# Nanobody mutations against a bacterial addiction module antidote protein

Target, the addiction module antidote protein: MNSGTSRPHDEAVVEMLKADPEFANEYLAVALEQADQPGGQQALLAALRHIAEAQGMSAVAERAGMPRESLYRALSPRGNPTLKTWLAVLNATGLHLSVVRPH

Starting nanobody (both chains numbered sequentially): QVQLVETGGGLVQAGGSLRLSCVASGGTFILYGVGWFRQAPGKERDFVAGIRWSNGKTYYQDSVKGRFTISRDNAKNTVYLQMNSLKPEDTAVYYCKALVRYLGGPPGLHAVWGRGTLVTVSS

Here is the predicted structure of the unmutated complex.
């Protein structure tokens, strides 16, 4: 609606992720690369949340073995999920981590 | 910082064509995706078409497939929306949106929206 800073950006990203699920790789890679910077954890949670929203939060929660409300809370801007929880959600979205050597 | 400017909107008869342009400029950034969205009066903003910047792969809402074509010019940081066989229900403000990574800025991908350009399709 407005061109200000208060516009919800997650709806727009979610639509692109629905249209192109493989974009999730590029999106998450940016967040992982920057995770140790100030704000990086929030960006990482947001990236996974948008990927999960694109697939359907209820479906992702079911595959991850948790209630939907728990998933929303874990991936919220103030969330701090355990590594176990974060990996469970990542795997439920069809993604896996791998390690590459920087150049 | 990054600004998106849409052009090409206007009034056109049903069955006609328009070509929208969106130019991204300002600051230092990397584009990851660009899309077109539209908002008719009293309605929510709808996805129309998008393009992944890394490989040029395109995506379309079902209602515009075969009628609209998104394309890009990498050298100009410009995205186009060719709209053919326009219908009155295509009337809306069309917004360009980019997902960018700022070089030396806050982490993550950030959505940047243009101001919009009005498309009116008369019957």
């Amino acid at each position: 609606m407005n061109s200000g800073t208060s516009r919800p950006h997650d709806e727009a990203v979610v639509e692109m992720l629905k249209a192109d699920p493989e974009f999730a790789n590029e999106y998450l890679a940016v967040a992982l690369e920057q995770a140790d910077q100030p704000g990086g954890q929030q960006a990482l949670l947001a990236a996974l949340r948008h990927i999960a929203e694109a697939q359907g939060m209820s479906a992702v929660a079911e595959r991850a073995g948790m209630p939907r409300e728990s998933l929303y809370r874990a991936l919220s801007p103030r969330g701090n999920p355990t590594l176990k929880t974060w990996l469970a959600v990542l795997n439920a979205t069809g993604l896996h981590l791998s390690v590459v050597r920087p150049h | 910082q990054v600004q998106l400017v849409e052009t090409g909107g206007g009034l056109v008869q049903a069955g006609g064509s328009l070509r929208l342009s969106c130019v991204a400029s300002g600051g230092t950034f990397i584009l990851y995706g660009v899309g077109w969205f539209r908002q008719a009066p009293g309605k929510e903003r709808d996805f129309v078409a998008g393009i992944r910047w890394s490989n040029g792969k395109t995506y379309y809402q079902d209602s515009v497939k075969g009628r609209f074509t998104i394309s890009r010019d990498n050298a100009k940081n410009t995205v186009y929306l060719q709209m053919n066989s326009l219908k009155p229900e295509d009337t809306a403000v069309y917004y360009c949106k980019a997902l960018v990574r700022y070089l030396g800025g806050p982490p993550g991908l950030h959505a940047v929206w243009g101001r919009g350009t009005l498309v009116t399709v008369s019957s």

All structures and outcomes here are a structural model's predictions, plausible but not verified by experiment.

## Round 1: Y32R

Y32R, in CDR1, was disfavored by the calculation. The tyrosine had lain against target F23, E26 and V30, whereas arginine reached only E26, forming a salt bridge. In this setting, the charge pair apparently did not repay the lost hydrophobic contact.

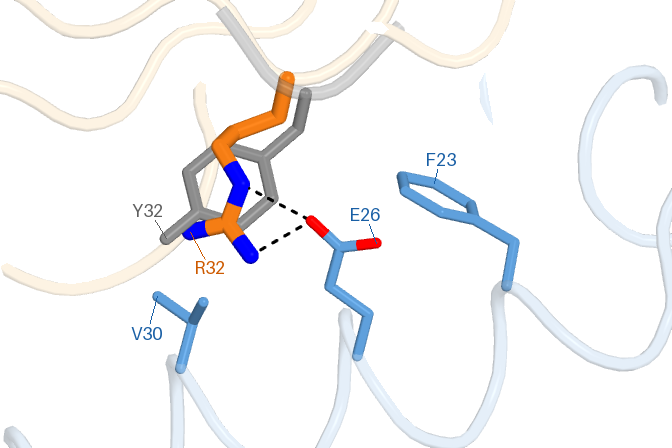
Y32R beside target F23, E26 and V30, with the old side chain gray, the new one orange and the target's residues blue. The close-ups each come from a single predicted structure, whose polar contacts are dashed; only those that persist from model to model count as bonds in the text.

## Round 2: L109W

The calculation strongly disfavored L109W in CDR3. Leucine had nestled against the target's F23, Y27 and V30, and with tryptophan no reliable complex emerged. The large indole ring probably did not fit this hydrophobic patch.

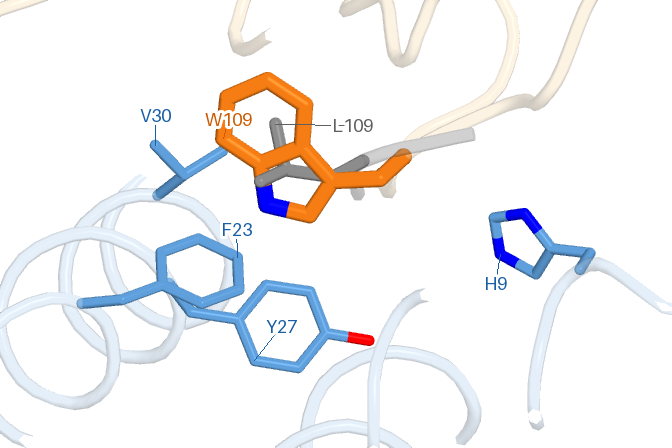
L109W with target H9, F23, Y27 and V30.

## Round 3: R52N

R52N, in CDR2, was also disfavored. Arginine had formed salt bridges with target D20, E22 and E26 and rested against F23. The shorter, neutral asparagine managed only a hydrogen bond to D20, suggesting that this acidic cluster called for reach and positive charge.

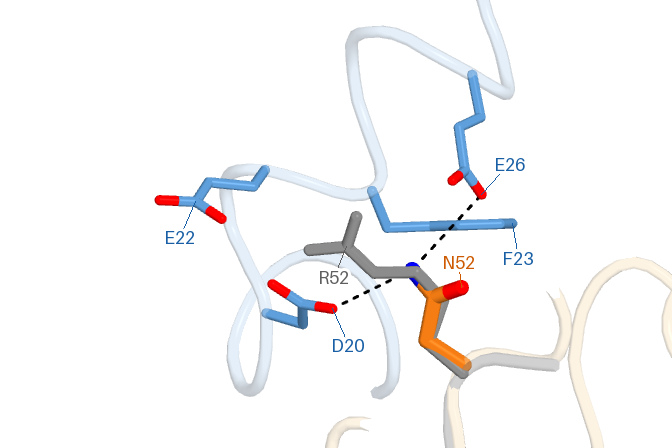
R52N with target D20, E22, F23 and E26.

## Round 4: G33A/Y59V

The calculation favored G33A/Y59V, which became the working design. In CDR1, glycine had only grazed target M16, while alanine's methyl group met F23. In CDR2, valine kept the tyrosine's contact with target A19 and D20 but gave up its hydrogen bond to D20. Binder P107 also gained contact with target A43. Added hydrophobic packing may have helped, though neither mutation was tested alone.

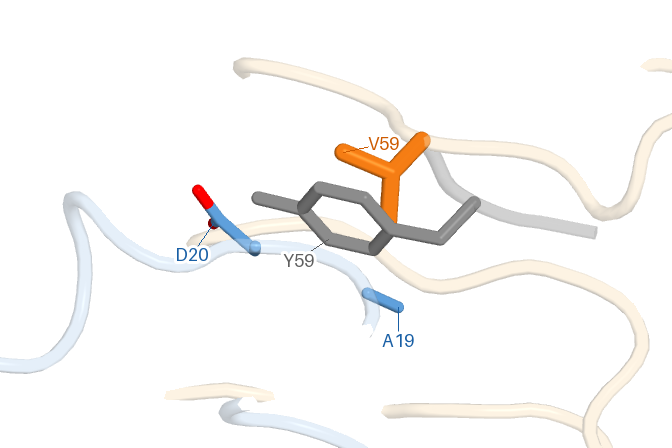
Y59V with target A19 and D20.

## Round 5: Y32W/K57R

Y32W/K57R was heavily disfavored. In the working design, binder Y32 touched target F23 and V30, and K57 in CDR2 paired with target D20 and E22. Although the mutations preserved aromatic character and charge, the model found no dependable pose. Either bulkier side chain could have been responsible.

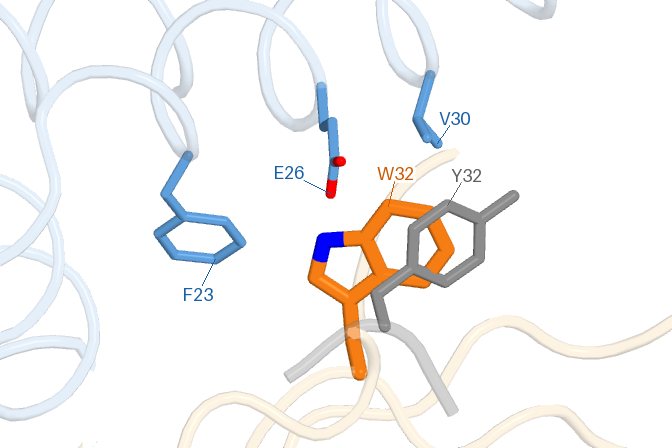
Y32W with target F23, E26 and V30.

## Round 6: A111P

The calculation was indifferent to A111P in CDR3, and alanine stayed. It had touched target H9, whereas proline made no lasting contact, and binder P107 lost target A43. These contacts seemed to contribute little at this stage.

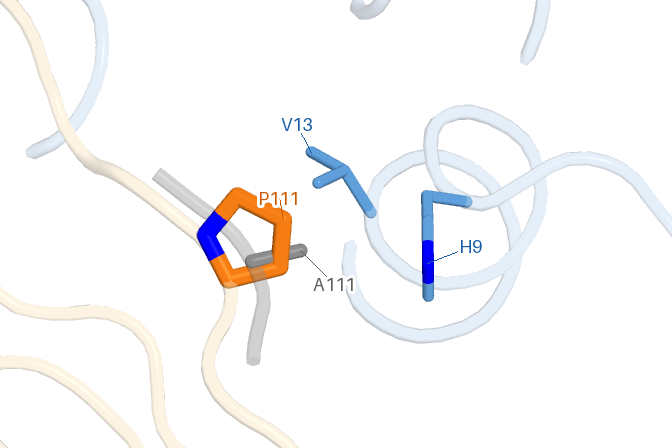
A111P with target H9 and V13.

## Round 7: R101K/G108S

R101K/G108S, both in CDR3, was strongly disfavored and left the complex uncertain. Binder R101 had lain on target V30 and formed a salt bridge with E33, while the backbone of G108 hydrogen-bonded to target Q34. Glycine permits backbone angles that strain other residues, so serine may have distorted the loop, but the two effects were not separated.

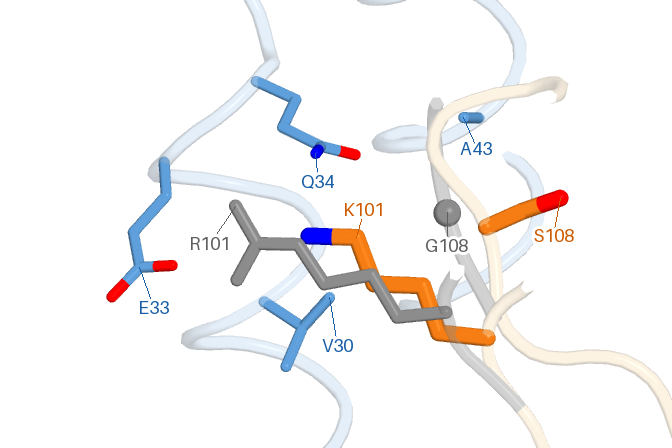
R101K/G108S with target V30, E33, Q34 and A43.

## Round 8: R52K

The calculation disfavored R52K by a wide margin. Arginine had engaged target D20, E22, F23 and E26, but lysine yielded no trustworthy pose. Charge alone was evidently insufficient, perhaps because arginine's broad, flat guanidinium group can span several carboxylates.

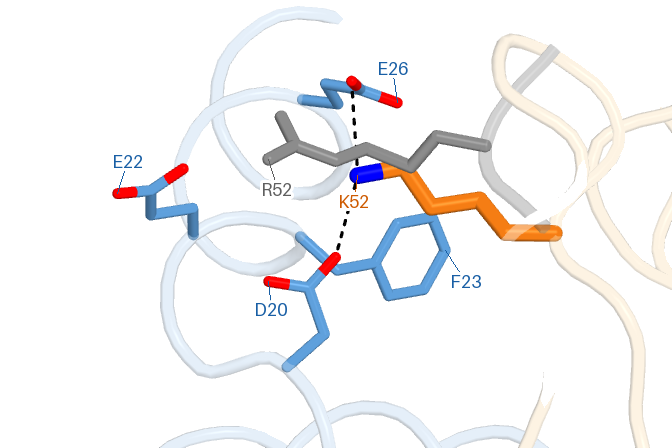
R52K with target D20, E22, F23 and E26.

## Round 9: L109K

L109K was sharply disfavored, and the model could not place the nanobody reliably. Lysine would have brought a charge to the patch of target F23, Y27 and V30 that leucine covered. Together with the tryptophan result, this suggested a need for a nonpolar side chain of moderate size.

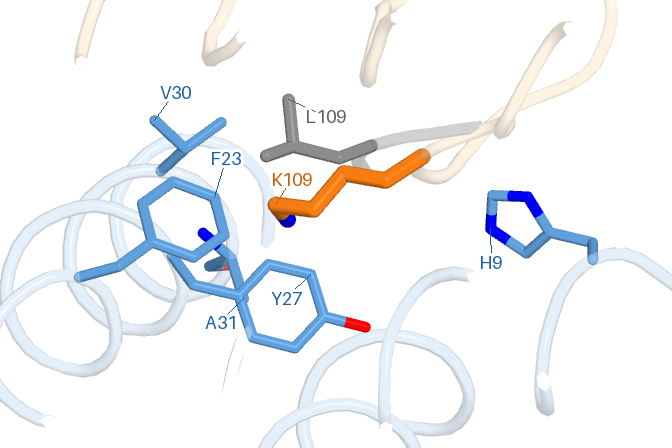
L109K with target H9, F23, Y27, V30 and A31.

## Round 10: P107A

The calculation disfavored P107A in CDR3. Proline had fitted against target Q34, G39, G40 and A43, where a loop runs into a helix, and alanine retained only Q34. The ring probably both filled this spot and stiffened CDR3.

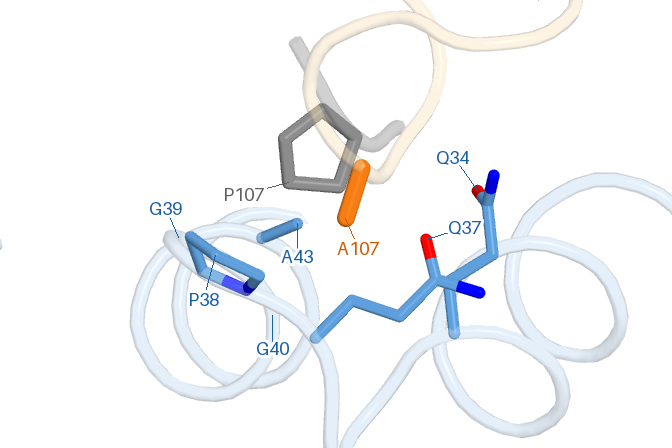
P107A with target Q34, G39, G40 and A43.

## Round 11: Y32R

Y32R, now made on the G33A/Y59V background, was favored and joined the working design. Arginine gave up the tyrosine's contact with target V30 and formed a salt bridge with E26, but unlike in round 1 it held on to F23.

Elsewhere, binder R45 and K97 gained salt bridges to target E15, and the backbone of A111 hydrogen-bonded to target H9. Binder R52 lost target E26, K57 lost its bridge to D20, and V59 lost A19. The nanobody seemed to have settled a little differently, so the value of a mutation could depend on its neighbors.

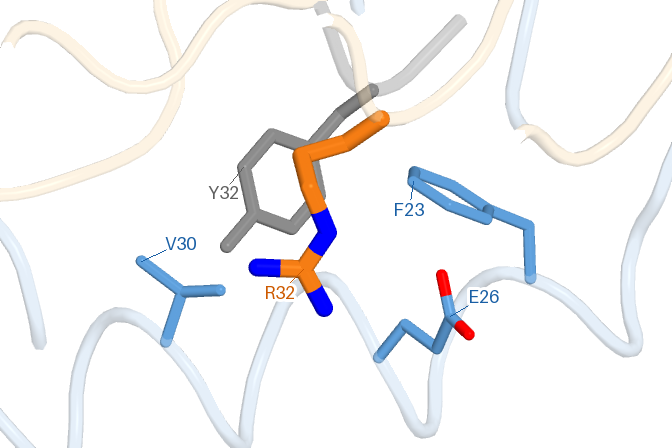
Y32R with target F23, E26 and V30.

## Round 12: L99I/G108R

The calculation strongly disfavored the CDR3 pair L99I/G108R, for which no convincing complex formed. Binder L99 had sat against target V13, M16 and F23, and G108 had bonded through its backbone to target Q34. Isoleucine's different branching or the loss of glycine's flexibility could each have been the cause.

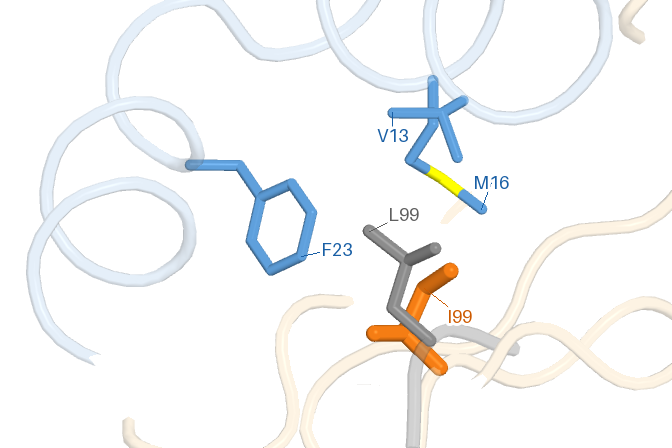
L99I with target V13, M16 and F23.

## Round 13: A33L

A33L was favored by the calculation and carried forward. Alanine had touched only target F23, while leucine reached M16 as well. Binder K97 also gained contact with target M16, and V59 lost D20. Leucine likely filled spare room beside these hydrophobic target residues.

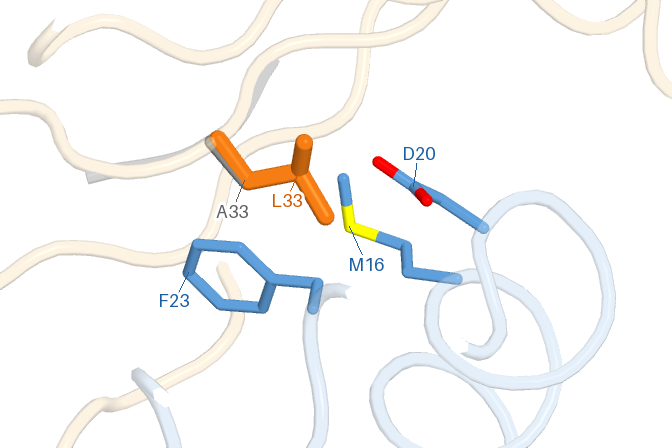
A33L with target M16, D20 and F23.

## Round 14: R101M

R101M made no appreciable difference to the calculation, and arginine was kept. Methionine only brushed target V30 and Q34, giving up the close contact with V30 and the salt bridge to E33. That bridge thus appeared dispensable, which hinted, without proof, that G108S had been the costlier mutation in round 7.

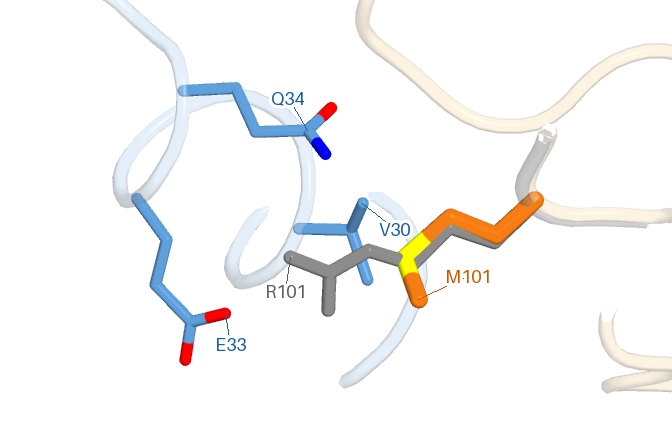
R101M with target V30, E33 and Q34.

## Round 15: L99G

L99G was heavily disfavored, with no dependable pose. Glycine removed the side chain that had covered target V13, M16 and F23, presumably leaving a cavity in the hydrophobic center of the interface.

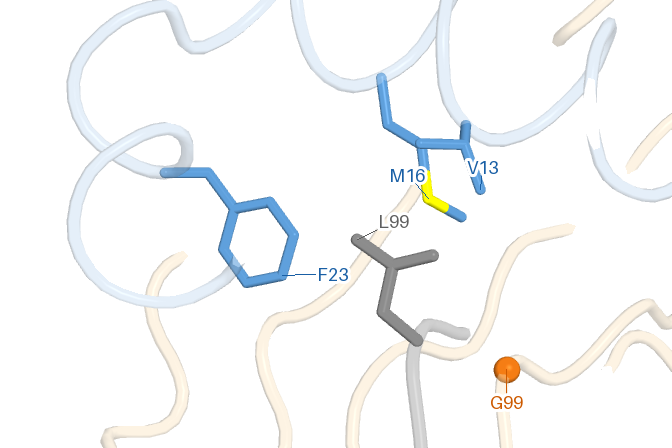
L99G with target V13, M16 and F23.

## Round 16: L33S/L99E

The calculation strongly disfavored L33S/L99E and could not settle on a complex. Both leucines had rested on target M16 and F23, with L99 also reaching V13. A small polar group and a carboxylate would be poor partners for that nonpolar surface, though their separate costs remained unknown.

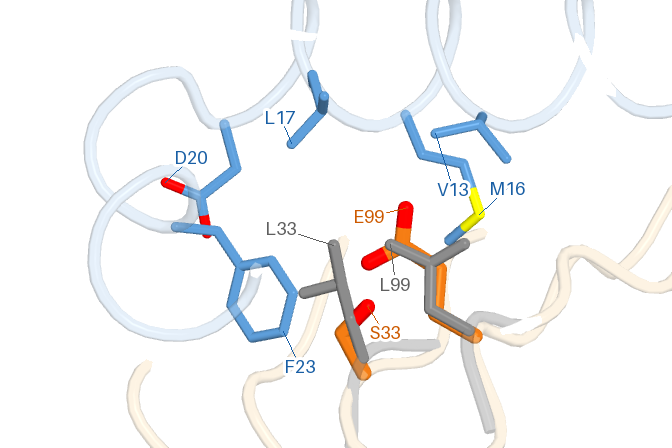
L33S/L99E laid onto the earlier design's pose, with target V13, M16, L17, D20 and F23.

## Round 17: L33I

L33I was disfavored by a wide margin. Isoleucine kept leucine's contacts with target M16 and F23 and added D20, while binder K97 lost target M16. These small shifts did not explain so large a drop. Branching next to the backbone may have suited the site poorly.

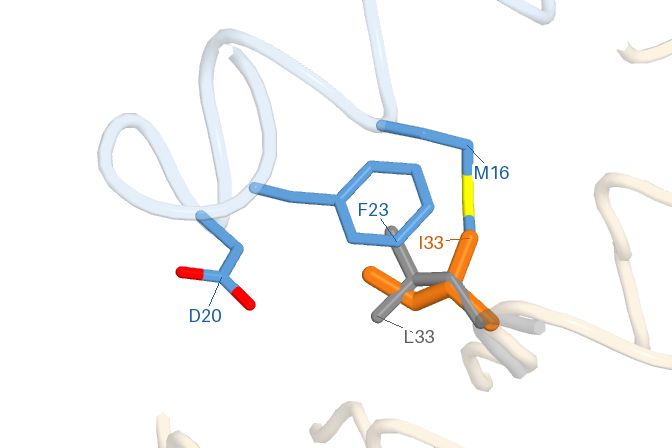
L33I with target M16, D20 and F23.

## Round 18: R52Y

The calculation strongly disfavored R52Y, leaving the nanobody's placement unresolved. Arginine had been bridging target D20 and E22 and leaning on F23. Tyrosine could in principle stack on F23, but it offered the acids no positive charge, and like asparagine and lysine it lacked the guanidinium group.

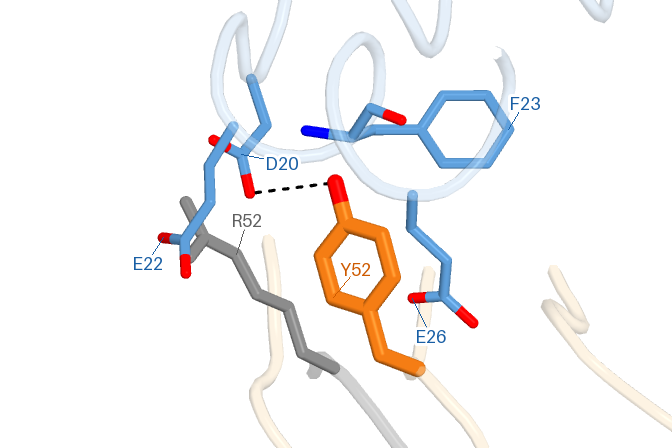
R52Y with target D20, E22, F23 and E26.

## Round 19: P107W

P107W was sharply disfavored. Tryptophan touched target Q34 and P38 but lost proline's contacts with G39, G40 and A43. Binder R52 and S54 gained contact with target E26, whereas A111 lost A12 and its hydrogen bond to H9, and W113 lost P8. The bulky ring probably displaced CDR3 from a spot that proline fitted closely.

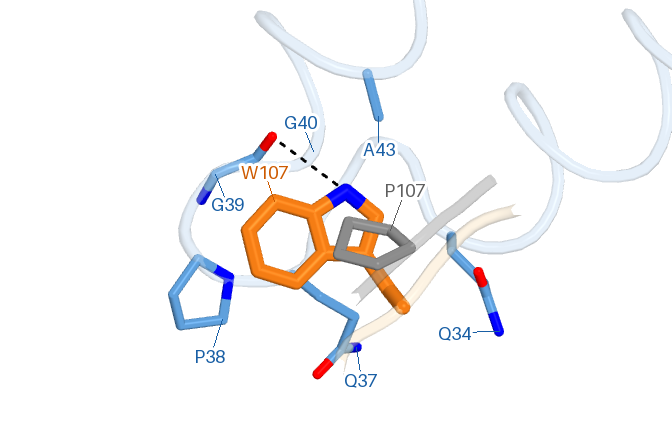
P107W with target Q34, P38, G39, G40 and A43.

## The final design

The best design was the one reached in round 13, carrying Y32R/G33L/Y59V. The calculation strongly favored it over the starting nanobody and modeled its interface with confidence.

Final sequence: QVQLVETGGGLVQAGGSLRLSCVASGGTFILRLVGWFRQAPGKERDFVAGIRWSNGKTVYQDSVKGRFTISRDNAKNTVYLQMNSLKPEDTAVYYCKALVRYLGGPPGLHAVWGRGTLVTVSS

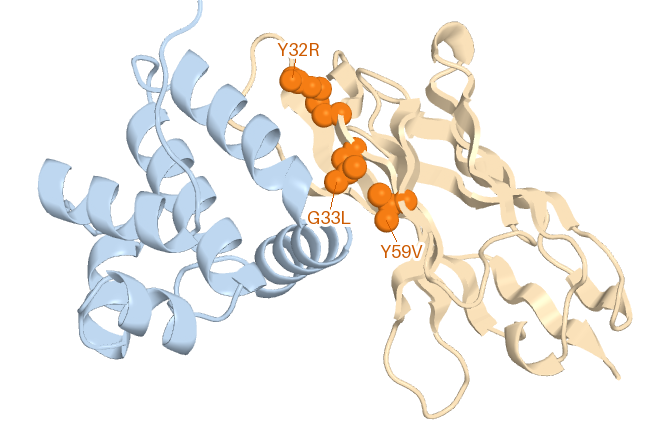
The final complex, with the target pale blue, the binder pale orange and the side chains that differ from the start as orange spheres.

## What this target wants from a binder

The predictions favored covering the target's helical hydrophobic surface with leucines: binder L33 on M16 and F23, L99 on V13, M16 and F23, and L109 on F23, Y27 and V30. Shape seemed to matter as well as hydrophobicity, since isoleucine at 33, tryptophan or lysine at 109, and glycine at 99 were each strongly disfavored.

At the target's acidic residues, the predictions favored positive partners. Binder R52, facing target D20 and E22, accepted none of the replacements tried, even lysine. Binder R32 paired with target E26, but was favored only on the background where it also kept F23. Binder K57 bridged to target E22, and R45 and K97 to E15, though none was tested alone.

In CDR3, the predictions favored proline at 107, against target Q34, G39, G40 and A43, over both a smaller and a larger residue. Keeping G108 looked prudent, although it was only ever changed in pairs. Positions 101 and 111 appeared more forgiving. The changes to avoid were those that emptied, overfilled or charged the hydrophobic center, removed R52, or disturbed the fit of P107.